The target is the plasmid conjugative transfer protein TraE from Gammaproteobacteria.

Target sequence: MVVSGACAQSRPGVRGMRESRYRSLLAETLWRRNLWMAVALAMAVSNMGLAYWVINTDVREKTIVIPPVFEKTFWVHGDEVSPEYLEQMAVFFASLALTYNPDNIDHQVGLFLRYADSKSYGALAAKLQGDAQKIKRNRLSSVFYPQEIRLKGQQAALTGQLTTLVGNKQTEQRQARFLIRFVYRDGRLFVSKFTEVQDSANPFATDGDTAEPES

Starting nanobody binder, numbered sequentially: AVQLQASGGGFVQPGGSLRLSCAASGFTFSGYIMGWFRQAPGKEREFVSAISLAGLLPYYADSVKGRFTISRDNSKNTVYLQMNSLRAEDTATYYCARGKYSDSAYFYLPERYGVWGQGTQVTVSS

All structures and effects on binding described here are computed predictions, not measurements.

## Trial 1

What does L57→H/K100→R, in the binder's CDR2 and CDR3 loops, do? It reduces predicted binding. Neither design is placed reliably on the target, so no contacts explain why, and the start remains the running best.

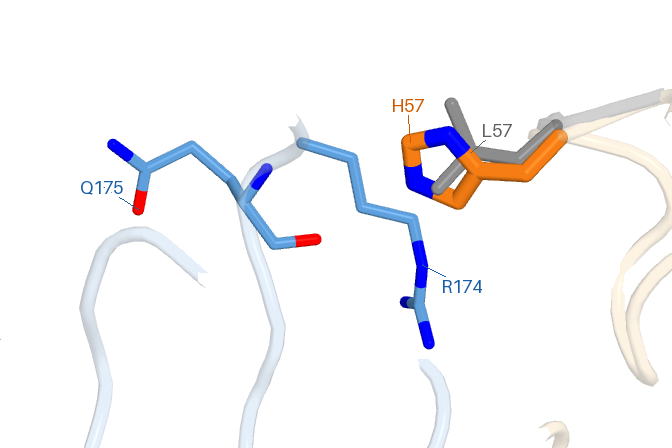
L57→H near target R174 and Q175, with the old binder overlaid on the new pose, the old side chain gray, the new orange and target residues blue. The close-ups each come from a single predicted structure, whose polar contacts are dashed; the description keeps to bonds found in a majority of the models.

## Trial 2

Does removing a negative charge from CDR3 with D103→T help? No, predicted binding is reduced, and the binder's position stays too uncertain to interpret.

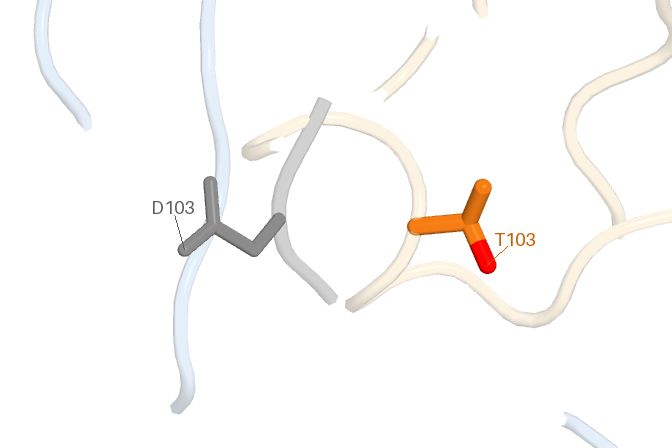
D103→T in overlay, with no target residue close enough to draw.

## Trial 3

What if Y32→F/G55→E removes a hydroxyl from CDR1 and adds an acid to CDR2? Predicted binding is reduced, again without a dependable interface to examine.

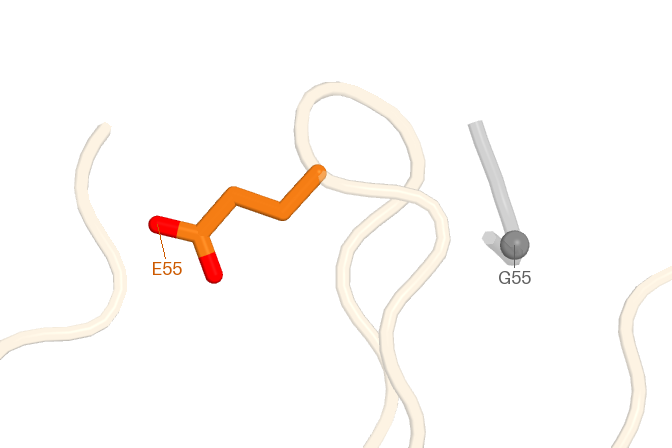
G55→E in overlay, with no target residue within drawing range.

## Trial 4

How does S52→N/Y101→L fare, with an amide in CDR2 and one less aromatic ring in CDR3? The pair reduces predicted binding and leaves the placement unresolved.

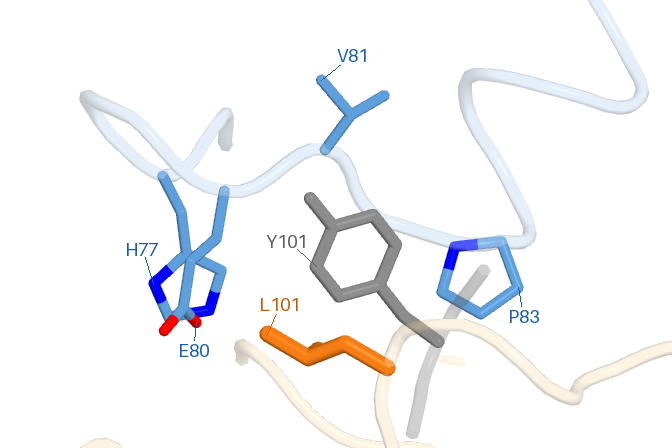
Y101→L in overlay near target H77, E80, V81 and P83.

## Trial 5

Is it useful to move a positive charge along CDR3 with S102→K/R112→S? Predicted binding is reduced, with no trustworthy contacts to supply a reason.

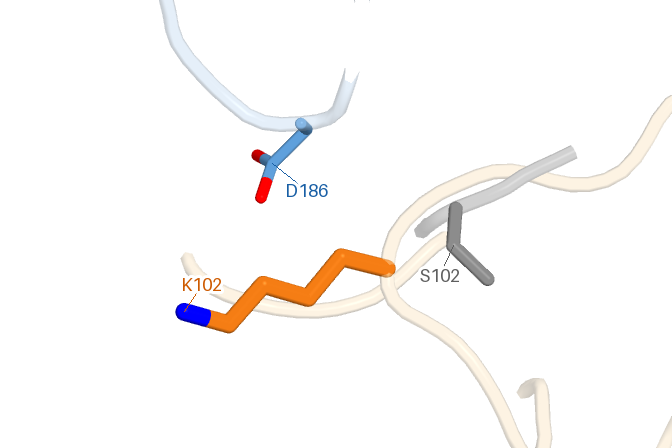
S102→K in overlay near target D186.

## Trial 6

What comes of adding tyrosines to CDR3 through K100→Y/S104→Y? The result is reduced predicted binding. No clear binding mode emerges, and the start is still the running best.

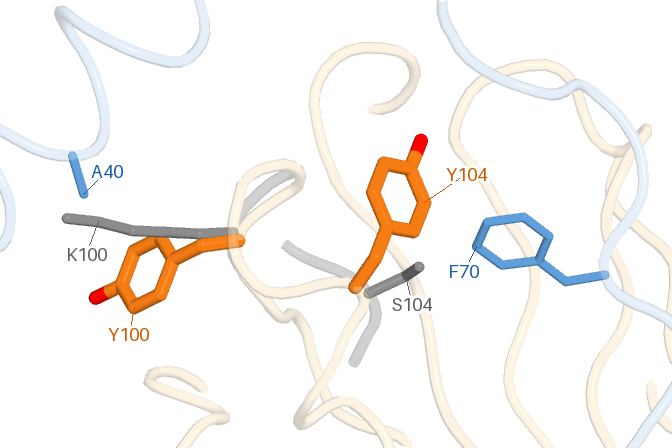
K100→Y/S104→Y in overlay near target A40 and F70.

## Trial 7

What comes of adding arginines to CDR3 through A105→R/L109→R? Predicted binding is improved, making this the running best.

The binder now has a credible position. Its R105 lies against target E148 and R150, while its R109 grazes target E214 and S215. Long, positive side chains plausibly suit these glutamates despite the like charge of target R150, but neither substitution can be credited alone.

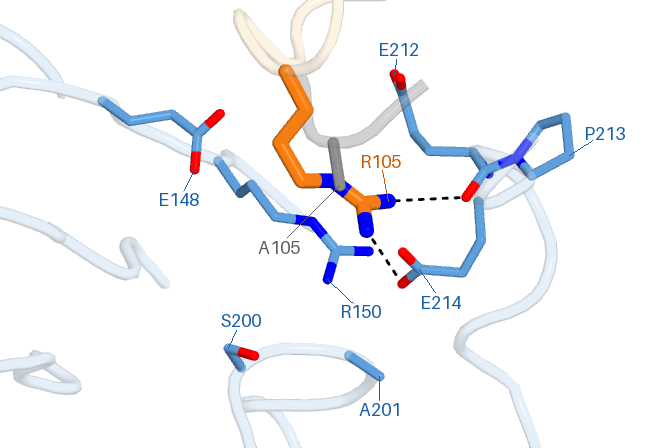
A105→R among target E148, R150, E212 and E214.

## Trial 8

Is there room for the rings of G55→H/D103→F, in CDR2 and CDR3? Predicted binding is greatly reduced, and the placement becomes unreliable.

In the running best, binder G55 brushes target E87, and binder D103 forms a salt bridge with target R150. Phenylalanine cannot keep that charge pairing, and histidine may crowd the target helix.

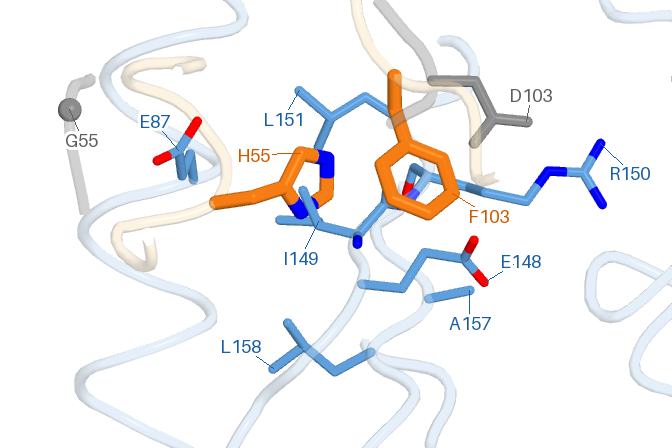
G55→H/D103→F overlaid on the earlier pose, near target E87, I149 and R150.

## Trial 9

How about A54→H/D103→N, in the same loops? This reduces predicted binding sharply, leaving no dependable pose.

Binder A54 nestles against target E84, E87 and Q88, with a backbone hydrogen bond to E87, so histidine may be too bulky. Asparagine preserves the size of binder D103 but lacks the charge that pairs with target R150. Either change could be responsible.

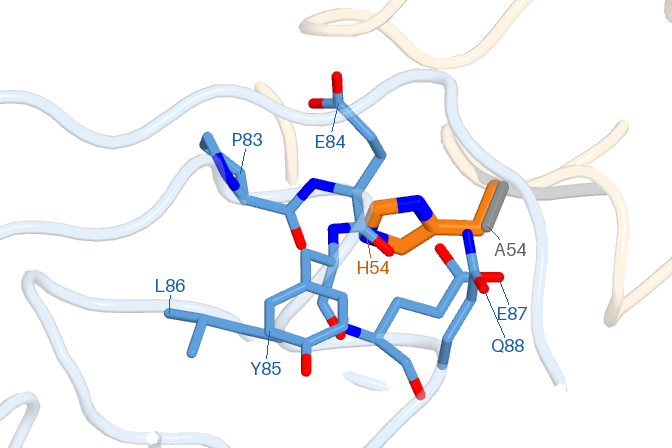
A54→H overlaid on the earlier pose, beside target E84, E87 and Q88.

## Trial 10

What happens with I33→L/S102→P, in CDR1 and CDR3? Predicted binding is improved, and both substitutions are carried forward.

Binder S102 only skims target L151, whereas proline rests against it. The ring may offer a nonpolar surface and stiffen the loop beside this target strand. Binder position 33 has no consistent target contact before or after, though an indirect contribution is possible.

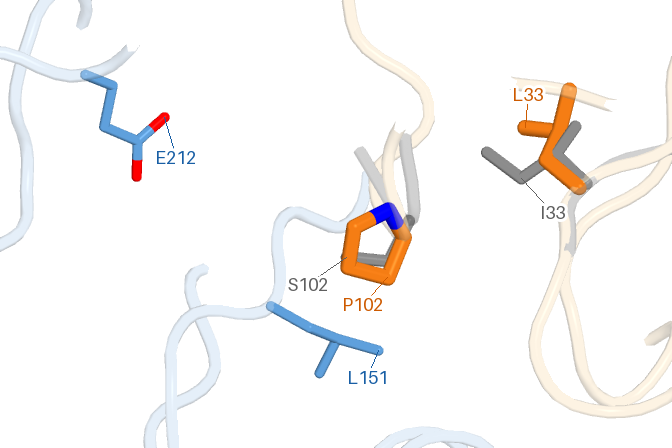
I33→L/S102→P with target L151 and E212.

## Trial 11

Does G31→P/R105→N, also in CDR1 and CDR3, suit the target? Predicted binding is strongly reduced, and the binder's location turns uncertain.

Binder R105 lies along target E148 and R150 and here forms a salt bridge with target E212, which short, neutral asparagine cannot reproduce. Proline might also distort CDR1 where binder G31 lightly meets target E84.

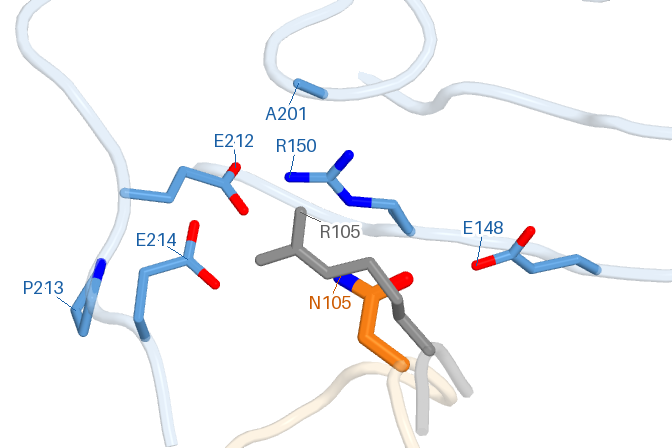
R105→N overlaid on the earlier pose, near target E148, R150 and E212.

## Trial 12

Does one added methyl group, S104→T in CDR3, matter? It improves predicted binding and joins the running best.

Serine and threonine both make a backbone-to-backbone hydrogen bond with target I149, and both bond to its backbone through their hydroxyl. These unchanged contacts do not explain the gain. Threonine's branching may favor an extended shape alongside the target strand.

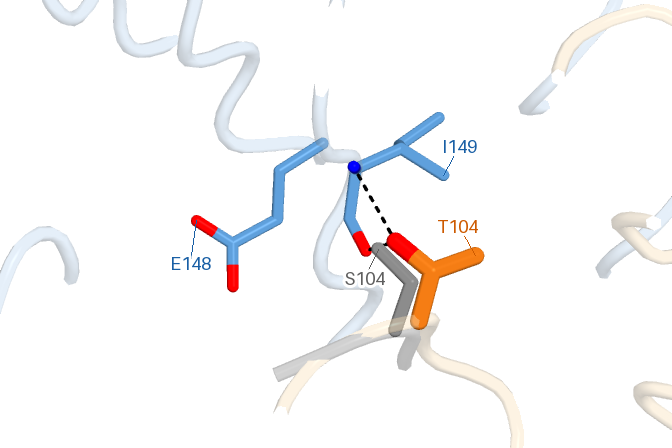
S104→T beside target E148 and I149.

## Trial 13

What if L56→D/D103→S adds an acid to CDR2 and takes one from CDR3? Predicted binding is greatly reduced, with no reliable placement.

Binder L56 sits against target E87, Q88 and V91. Aspartate would sacrifice nonpolar contact and bring a negative charge beside that glutamate. Serine may also lose the contact between binder D103 and target R150.

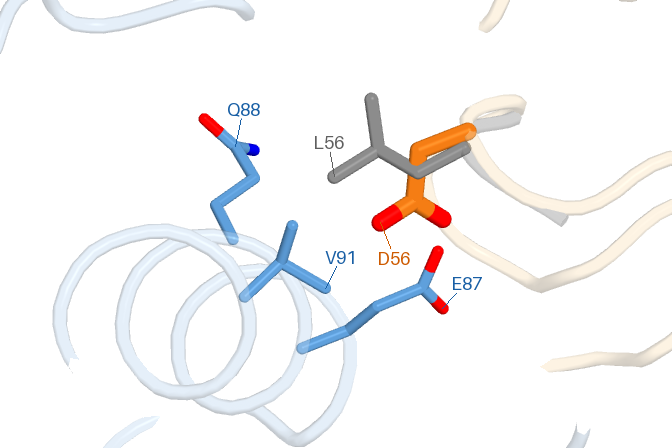
L56→D overlaid on the earlier pose, beside target E87, Q88 and V91.

## Trial 14

How does CDR3 respond to T104→V/R105→Q? Predicted binding is much reduced, and the new contacts cannot be trusted.

Valine mimics the shape of binder T104 but lacks the hydroxyl that bonds to target I149. Glutamine lacks the charge of binder R105, now paired with target E214. Either loss may matter.

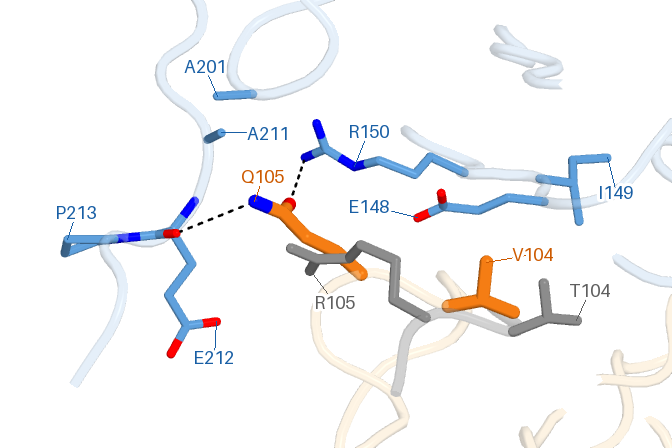
T104→V/R105→Q near target E148, I149 and R150.

## Trial 15

What does redistributing bulk in CDR2 with A54→M/L57→T do? It reduces predicted binding severely and leaves the pose in doubt.

Methionine may overfill the space binder A54 occupies against target E84, E87 and Q88. Smaller, more polar threonine may cover target P146, E148 and I149 less well than binder L57 does.

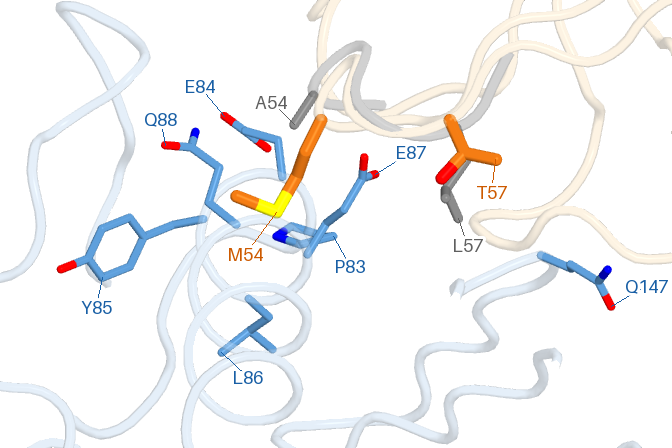
A54→M/L57→T overlaid on the earlier pose, near target E84, E87, Q88 and Q147.

## Trial 16

Is L53→H/R105→K, in CDR2 and CDR3, a favorable exchange? No, predicted binding is greatly reduced, without a well-defined pose.

Binder L53 leans on target P83 and E84, where polar histidine may fit poorly. Lysine keeps the charge of binder R105 but lacks its broad, flat tip, which may matter for contact with target E148, R150 and E214. The two effects cannot be separated.

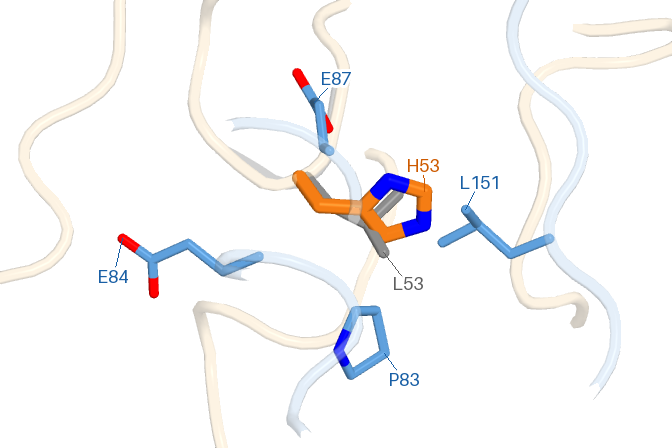
L53→H near target P83, E84, E87 and L151.

## Trial 17

What follows when S30→G/F107→Y trims CDR1 and adds a hydroxyl to CDR3? Predicted binding is improved, and both substitutions stay.

The contacts do not account for this. Binder S30 hydrogen-bonds to target E84, which glycine scarcely reaches, and binder L53 also loses its contact with that glutamate. Neither aromatic residue at binder position 107 contacts the target consistently.

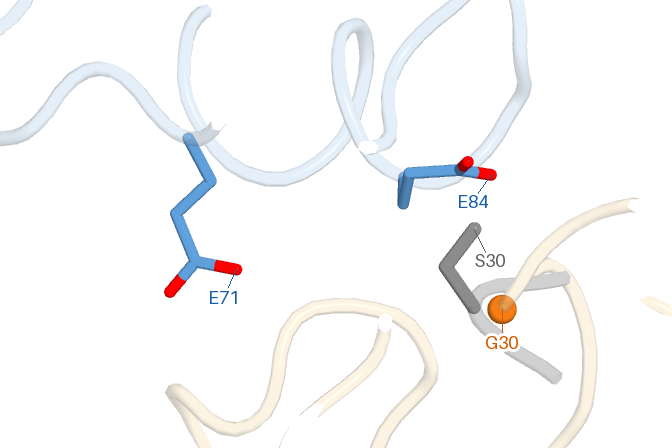
S30→G near target E71 and E84.

## The resulting design

The best design overall carries S30→G/I33→L/S102→P/S104→T/A105→R/F107→Y/L109→R, and its predicted binding is greatly improved over the start.

Final sequence: AVQLQASGGGFVQPGGSLRLSCAASGFTFGGYLMGWFRQAPGKEREFVSAISLAGLLPYYADSVKGRFTISRDNSKNTVYLQMNSLRAEDTATYYCARGKYPDTRYYYRPERYGVWGQGTQVTVSS

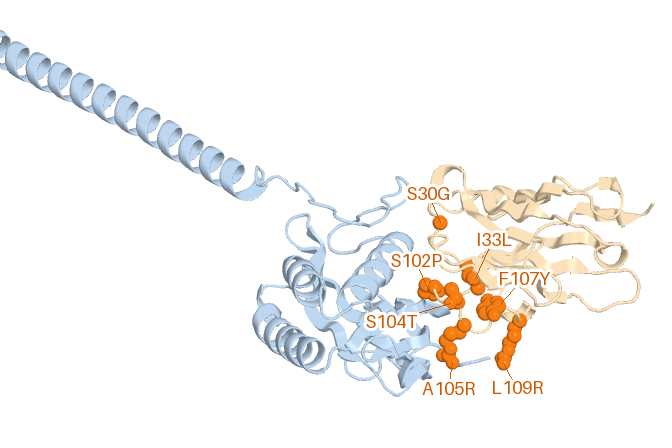
The whole complex, with the target pale blue, the binder pale orange and side chains that differ from the start as orange spheres.

## What the predictions favor

At the target helix, the predictions favor a CDR2 that hydrogen-bonds to target E87 through the side chain of binder S52 and the backbones of L53, A54 and L56. Alanine keeps position 54 small, while binder L53, L56 and L57 supply nonpolar contact with target P83, V91 and P146/I149, respectively. Binder Y59 bonds to the backbone of target Q147.

Along the target strand, they favor backbone pairing of binder P102 with target L151 and binder T104 with target I149. Threonine over serine at 104 is the only gain traced to a single substitution. Binder D103 offers an acid to target R150, binder R105 and Y106 engage target E214, and binder R109 reaches the backbone of target S215.

The predictions argue against bulk at binder positions 54 and 55, polar replacements for the CDR2 leucines, and losing the acid at 103, the hydroxyl at 104 or the arginine at 105. These cautions are inferences, drawn almost entirely from paired substitutions.